Mutating a minibinder against a Halomicrobium DUF7344 protein

The target is a DUF7344 domain-containing protein from Halomicrobium.

Target sequence: MDNNAGDGTPPLGHLDSGTDATGDLPDLDRLFDVFASTVRRQTLCYLFDEPRTTVETLATLLAGQRSTADGPVDPTERDRVAIELRHVHLPELAEATLIEYDSATGDVRLREFPDPVRDLLRFTRRYERATEDGS

Starting binder sequence: SKIEELKKRIEDALDEMEDTLIELNKEGLAVLEMMFLILAAIFLKWKVYKKAEKDPEGAEEILEEVAEALEELAEAFKEVKKELEKAQ

Structure prediction before any mutation:
């Protein structure tokens, strides 16, 4: 039993066909834009494992991944990445309906989606992790 | 069953397409067109699976057509991979 408002009631028009019969997914051009960015793919890969996070956590992670130096993440680079996330990447992911992003709090959450979106996210995770394992 | 066999062919072809692109990515050869085709194939798969749930007898023909198309695309991916590797 869910205690959150508005959950537990299926959307109208979907009951007879199970999940979404029309495919309420973003159009292909929008998906091209989303997946053209390394930052957006890396964000989705992280969210697959940690579905709820913040801009600050993402900025630290991504700034650390760009650095070849050992040690603490450069605060200037982290702040730059956070600005990019807030103003470019997270809005793009939210507009593509892949995440929920609260710009006031910095909260980011991966949405729950039908099977095609899950397949897409599973593939994205494999693709990004292959770059990490390419040694 | 025939439906399950056709679904397995679709899944296998899609896995091959994904594997081919992942191998290219490990070699440093990013091919955005292949990524977009994989996205489209994922959407097509679920569309035909929904049709099969509503009309199993009517779905065999479309499932076979999709399986054949994805198998051809998977082979095309392998051929493009060979050509890209030769150009290195």
């Amino acid at each position: 039993m869910d205690n959150n408002a508005g959950d537990g009631t299926p959307p109208l028009g979907h009951l007879d066909s199970g999940t979404d019969a029309t495919g309420d997914l973003p159009d292909l051009d929008r998906l091209f834009d989303v997946f053209a960015s390394t930052v957006r793919r890396q964000t989705l890969c992280y969210l697959f494992d940690e579905p709820r996070t913040t801009v600050e956590t993402l900025a630290t992670l991504l700034a650390g991944q760009r650095s070849t130096a050992d040690g603490p993440v450069d605060p200037t680079e982290r702040d730059r990445v956070a600005i990019e996330l807030r103003h470019v990447h997270l809005p793009e992911l939210a507009e593509a309906t892949l995440i929920e992003y609260d710009s006031a709090t910095g909260d980011v959450r991966l949405r729950e989606f039908p099977d095609p979106v899950r397949d897409l996210l599973r593939f994205t995770r494999r693709y990004e992790r292959a770059t990490e394992d390419g040694s | 069953s025939k439906i399950e066999e056709l679904k397995k062919r679709i899944e296998d072809a899609l896995d091959e397409m994904e594997d081919t692109l992942i191998e290219l990515n490990k070699e440093g050869l990013a091919v955005l067109e292949m990524m977009f085709l994989i996205l489209a194939a994922i959407f097509l798969k679920w569309k035909v699976y929904k049709k099969a749930e509503k009309d199993p007898e009517g779905a065999e023909e479309i499932l076979e057509e999709v399986a054949e198309a994805l198998e051809e695309l998977a082979e095309a991916f392998k051929e493009v991979k060979k050509e890209l590797e030769k150009a290195q």

All structures and binding effects described here are computed predictions, not measurements.

Variant 1. With I22W in place, predicted binding is weaker than for the starting design. I22, on the binder's first helix, rests against target R126. The tryptophan variant cannot be placed reliably on the target, so its contacts are unknown, although the large indole ring may simply be too bulky here. The starting sequence remains the working design.

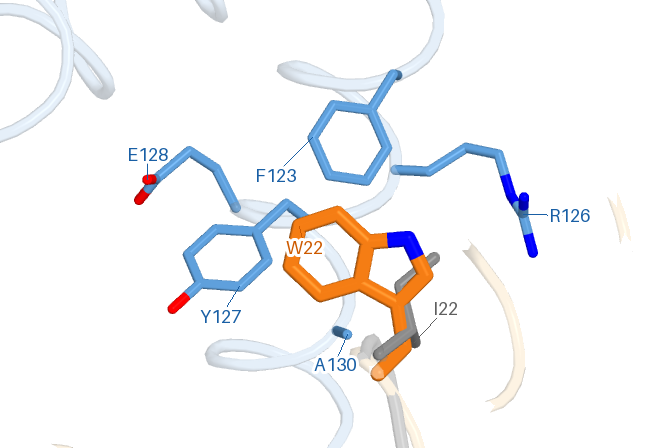
I22W is laid onto the earlier design's pose, with the old side chain in gray, the new one in orange, and target residues including F123, R126 and Y127 in blue. Dashes in these pictures mark polar contacts in a single prediction; only those that persist from model to model count as bonds in the text.

Variant 2. N25R is a large predicted gain for binding. The binder's asparagine, also on the first helix, lies against target Y127 and hydrogen-bonds to its backbone and to target T131. Arginine keeps the backbone bond, adds another to Y127, lies along target Y127, A130 and T131, and forms a salt bridge with target E128. Nearby, binder I22 now reaches target Y127, and binder F36 reaches target A36. The broader contact may help, despite the like charge of target R41 close by, but that does not make it indispensable. N25R joins the working design.

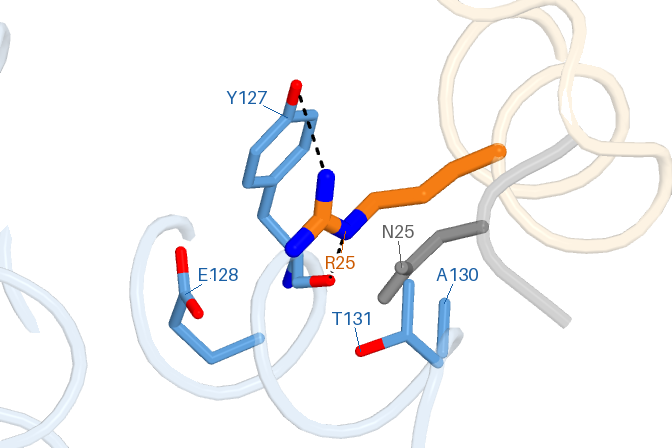
N25R is shown with target Y127, E128, A130 and T131.

Variant 3. In the presence of L21Y, modelled binding appears greatly diminished. L21, on the binder's first helix, sits against the ring of target Y127. No dependable arrangement of the complex emerges with tyrosine, so crowding by the larger, more polar side chain is only a possible explanation. The working design keeps its leucine.

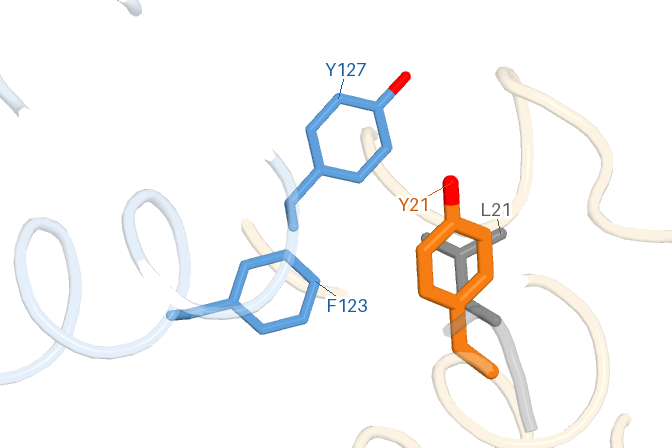
L21Y is shown with target F123 and Y127.

Variant 4. The M35F+F43L variant's predicted affinity rises above that of the working design. Both positions are on the binder's second helix. Binder M35 touches target F35, R41, F123 and Y127, and phenylalanine keeps these partners while adding target T124. Binder F43 touches target L25 and L28, and leucine extends this to target L31 and L120. An aromatic ring plausibly suits the first, largely aromatic patch, and a branched aliphatic chain the leucine-rich second one, but neither mutation can be credited alone. Both are carried forward.

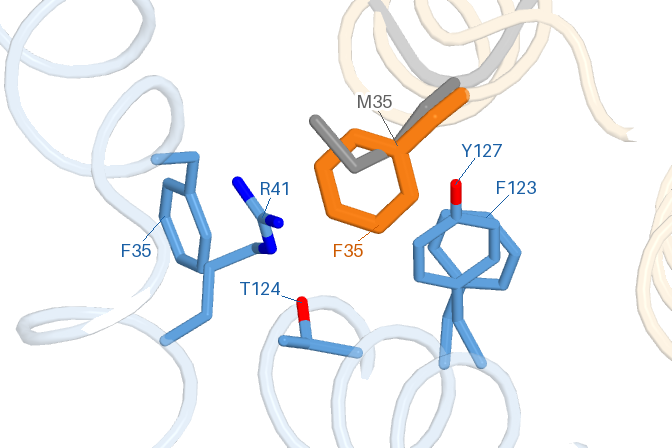
Binder M35F is shown with target F35, R41, F123, T124 and Y127.

Variant 5. With D19E, the complex is predicted to form about as readily as with the working design. D19, on the binder's first helix, makes a salt bridge with target R126, whereas the longer glutamate only grazes that arginine. Losing the bridge at no evident cost suggests that it contributes little, as is common for charge pairs that compete with water. D19 stays.

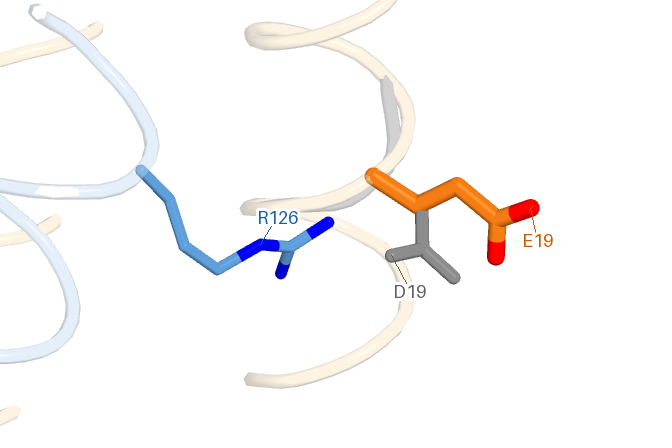
D19E is shown with target R126, with the old binder laid onto the new pose.

Variant 6. With R25Y+I42N, the binder is predicted to hold the target far less tightly. Tyrosine at binder position 25 still meets target A130 and T131, but lacks arginine's bonds to target Y127 and E128, and binder K26 loses touch with A130. On the second helix, binder I42 lies against target D119, L120 and F123, of which asparagine retains only L120. A polar amide is probably a poor match for this mostly nonpolar patch, though the two mutations' effects cannot be separated. Neither is kept.

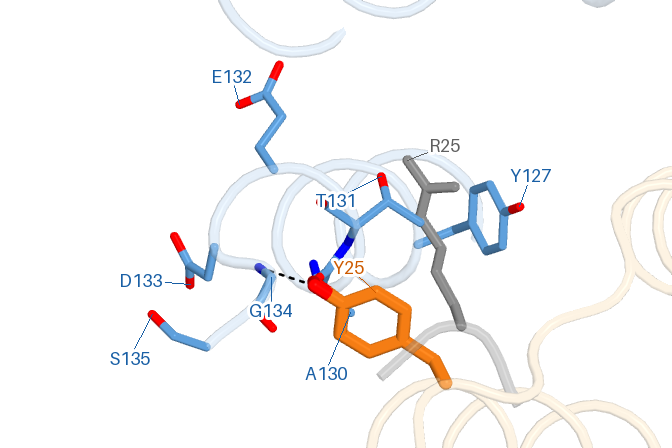
R25Y is shown with target Y127, A130, T131 and the residues from E132 to S135.

Variant 7. With R25G in place, computed binding is about the same as for the working design. Glycine has no side chain, so the bonds to target Y127 and E128 vanish and only faint contact with target A130 and T131 remains. Binder K26 also parts from target A130, and binder F35 and F36 both part from target F35. The contacts do not explain how so much is lost without penalty, which is a reason to be cautious about calling any visible interaction essential. The working design retains R25.

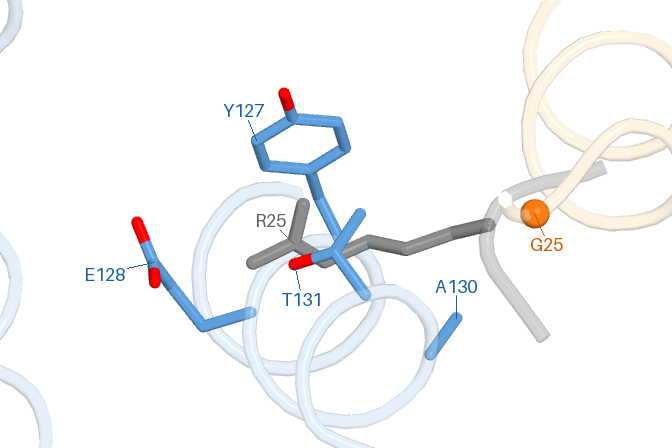
R25G is shown with target Y127, E128, A130 and T131.

Variant 8. I38M+K50E is roughly binding-neutral in the prediction. Both mutations lie on the binder's second helix. Methionine at position 38 leans on target F123 just as isoleucine does. Binder K50 brushes target A21 and D24, while glutamate has no lasting contact. Elsewhere, binder E18 gains a salt bridge with target R122 and contact with target R126, and binder R25 loses a hydrogen bond to target Y127. A neutral pair can mean either two harmless changes or two that cancel. The working design is unchanged.

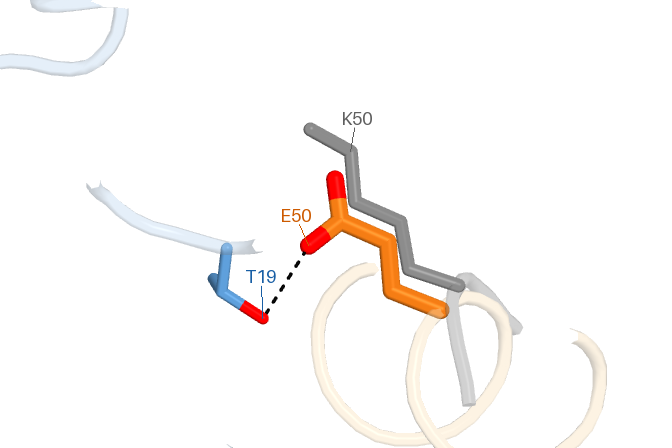
K50E is shown with target T19, with the old binder laid onto the new pose.

Variant 9. The K50E variant's affinity is expected to exceed that of the working design. The binder lysine's glancing contacts with target A21 and D24 give way to an equally light one with target T22, and binder L43 loses contact with target L31. These changes do not account for the gain, and a longer-range effect of the altered charge is only a guess. The comparison with variant 8 does suggest that I38M offsets the benefit there. K50E enters the working design.

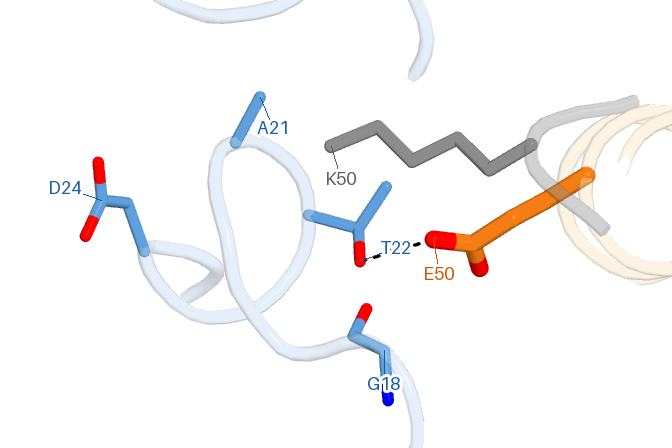
K50E is shown with target G18, A21, T22 and D24.

Variant 10. After R25S+K54Q, the modelled complex forms less readily. Serine at binder position 25 touches only target A130, giving up arginine's interactions with target Y127, E128 and T131. Position 54, on the binder's second helix, has no persistent contact as either lysine or glutamine. It is tempting to blame the serine, but glycine sheds the same bonds without cost, and K54Q is not tested alone, so the cause stays open. Both mutations are dropped.

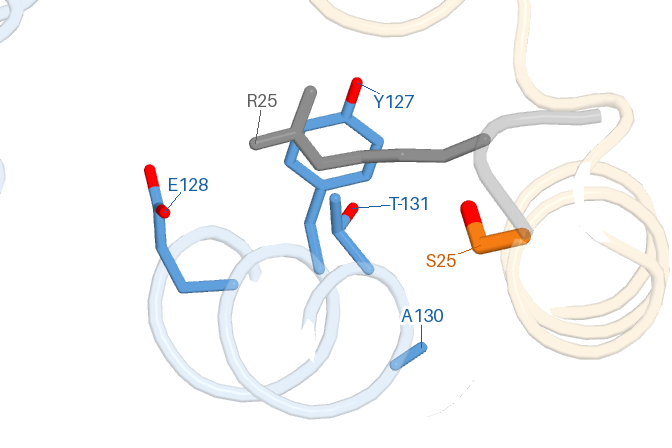
R25S is shown with target Y127, E128, A130 and T131.

Variant 11. With E18F+L39T, the binder appears in the model to bind much less tightly. E18, on the binder's first helix, forms salt bridges with target R122 and R126 and touches target F123. Phenylalanine lies against F123 and R126 but cannot pair with either charge. L39, on the binder's second helix, nestles among target F32, F35, L120 and F123, whereas the smaller, polar threonine reaches only F32 and L120. Binder L43 picks up target L28 and L31, evidently without making up the difference. Lost charge pairing, poorer nonpolar packing or both could be responsible, and neither mutation is retained.

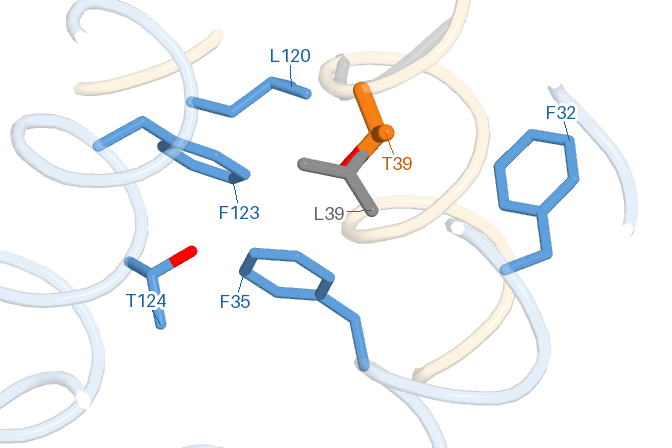
L39T is shown with target F32, F35, L120, F123 and T124.

Variant 12. With E18W+D19E in place, predicted binding is far weaker than for the working design. Tryptophan at binder position 18 rests on target F123 and R126, but the salt bridges to target R122 and R126 are gone. Binder position 19 also loses its bridge to R126, and binder I42 no longer meets target D119. Since D19E alone is neutral in an earlier background, E18W is the likelier cause. Both variants with an aromatic residue at position 18 fare badly, which suggests that the target's arginine pair prefers an acidic partner. The working design keeps E18 and D19.

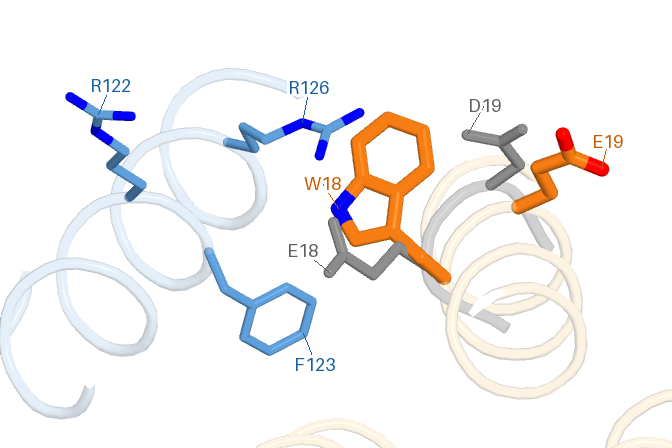
E18W+D19E is shown with target R122, F123 and R126.

Variant 13. L39M is a computed gain for binding. The binder's leucine contacts target F32, F35, L120 and F123, and methionine keeps all but F123. No new partner explains the improvement, so it may come from the quality of the fit: methionine is similar in size but unbranched and flexible, and its sulfur often sits favorably against aromatic rings. L39M becomes part of the working design.

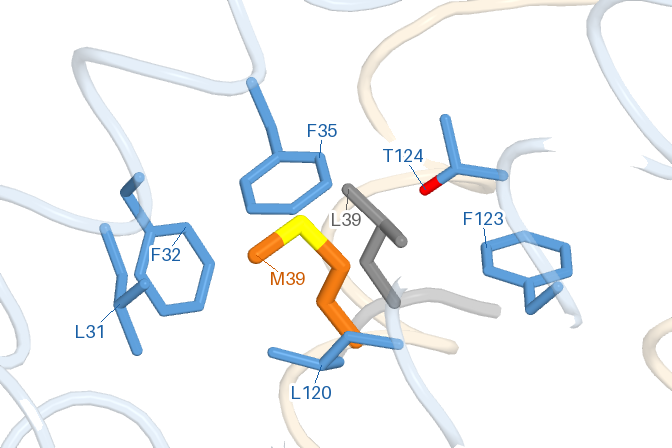
L39M is shown with target L31, F32, F35, L120, F123 and T124.

Variant 14. In the presence of M39Y, predicted binding is sharply diminished. Tyrosine retains methionine's contacts with target F32, F35 and L120, adds target F123 and hydrogen-bonds to target T124, while binder L43 gains target L28. However, the binder's own F35, one helical turn away, loses its hold on target F35 and T124. The rigid ring may crowd this neighbor, and burying a hydroxyl can cost more than a hydrogen bond repays. Methionine stays.

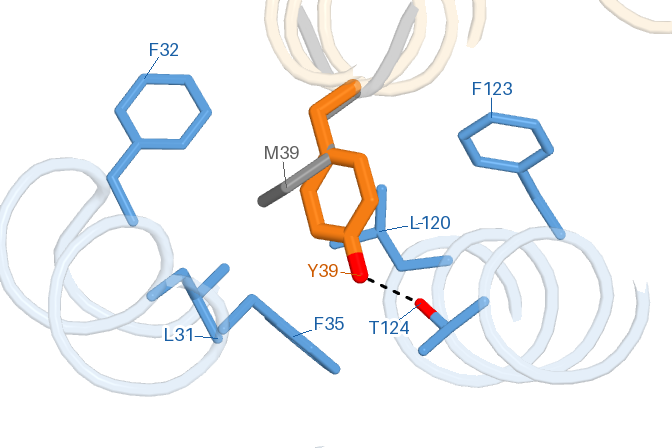
M39Y is shown with target L31, F32, F35, L120, F123 and T124.

Variant 15. The M39A variant's modelled affinity sinks below that of the working design. Where the binder's methionine fits against target F32, F35 and L120, alanine only skims target L120 and F123. Its methyl group probably leaves the space underfilled. Taken together, the variants at this position point to a preference for a medium-sized, adaptable, nonpolar side chain. M39 is again retained.

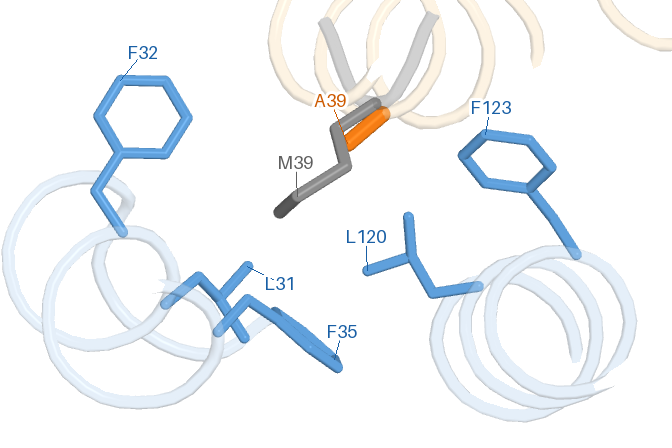
M39A is shown with target L31, F32, F35, L120 and F123.

Variant 16. With R25L, the complex is expected to form less readily. Leucine preserves the binder arginine's packing against target Y127, A130 and T131, but can make neither the hydrogen bonds to Y127 nor the salt bridge to target E128. Binder I22 also loses contact with Y127. Missing bonds cannot be the whole story, given the neutral glycine result. One possibility is that leucine screens polar target groups from water without offering them a partner. R25 remains.

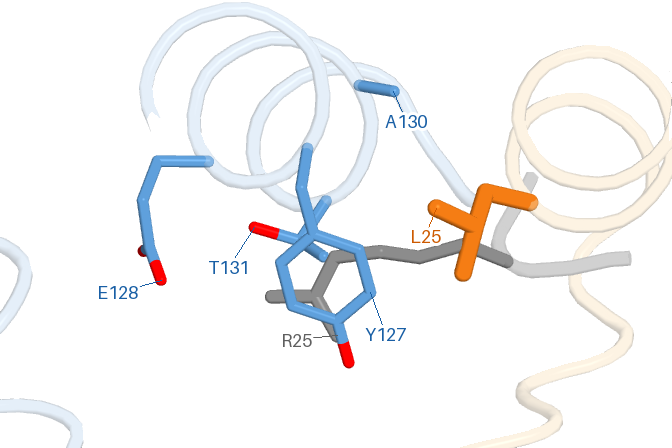
R25L is shown with target Y127, E128, A130 and T131.

Variant 17. With L21N+F36Q, the binder is predicted to grip the target less tightly. Binder L21 spans target F123 and Y127, while asparagine reaches only Y127. F36, on the binder's second helix, covers target F32, F35 and A36, while glutamine scarcely reaches F32. Each mutation puts an amide against an aromatic surface, so reduced hydrophobic packing is a reasonable inference, although the share of each is unknown. Neither is carried forward.

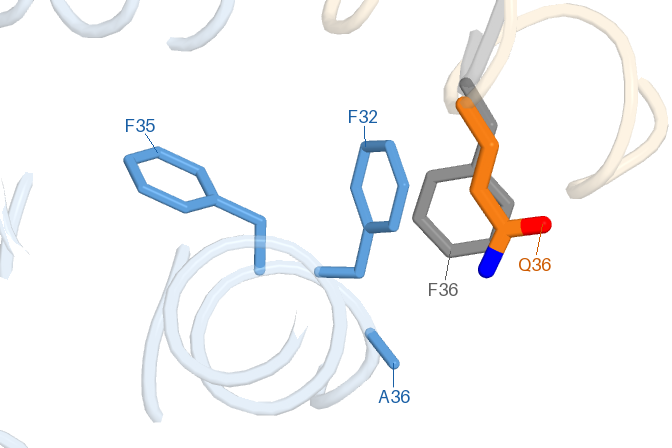
F36Q is shown with target F32, F35 and A36.

Variant 18. With E50D, the binder is modelled as binding about as tightly as the working design. Binder E50 makes only fleeting contact with target A21 and T22, and the shorter aspartate has no stable contact at all. Both are negatively charged, so side-chain length seems to matter little at this edge of the interface. E50 stays.

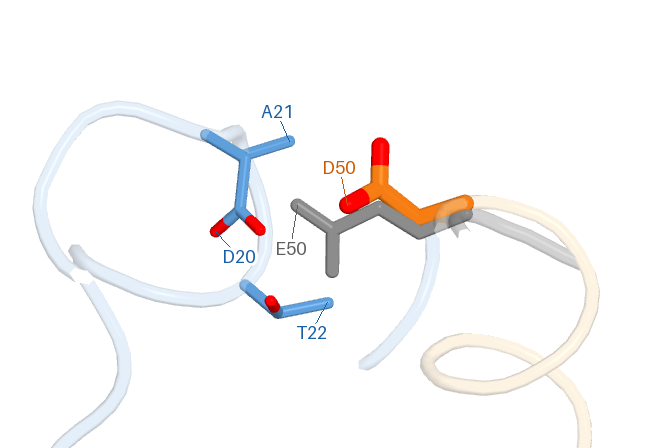
E50D is shown with target D20, A21 and T22.

The best design of the series carries N25R+M35F+L39M+F43L+K50E. Its predicted binding is far stronger than that of the starting design, and its interface is modelled with confidence.

Final binder sequence: SKIEELKKRIEDALDEMEDTLIELRKEGLAVLEMFFLIMAAILLKWKVYEKAEKDPEGAEEILEEVAEALEELAEAFKEVKKELEKAQ

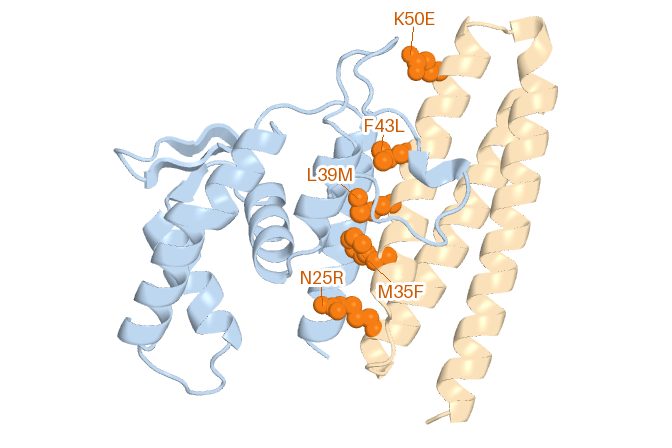
The whole final complex is shown with the target in pale blue, the binder in pale orange and the side chains that differ from the start as orange spheres.

Against this target, the predictions favor a closely fitted hydrophobic face over target F32, F35, L120, F123 and Y127. The binder supplies it through L21 and I22 on the first helix and F35, F36, I38, M39, I42 and L43 on the second. Binder F35 and L43 are favored as a pair, and methionine is the best of the residues tried at position 39.

Around that face, the predictions favor an acidic residue at binder position 18, opposite target R122 and R126, and arginine at binder position 25, beside target Y127 and E128, although glycine does about as well there. At binder position 50, glutamate is preferred to lysine and aspartate serves equally, for reasons the contacts leave unclear. Binder K45 and W46 both engage target D119 in the final model, but no variant tests them.

The predictions argue against large aromatic residues at binder positions 21, 22 and 39, alanine at 39 and leucine at 25. On the less certain evidence of paired mutations, they also disfavor aromatic residues at binder position 18 and polar replacements for the nonpolar side chains at 21, 36, 39 and 42.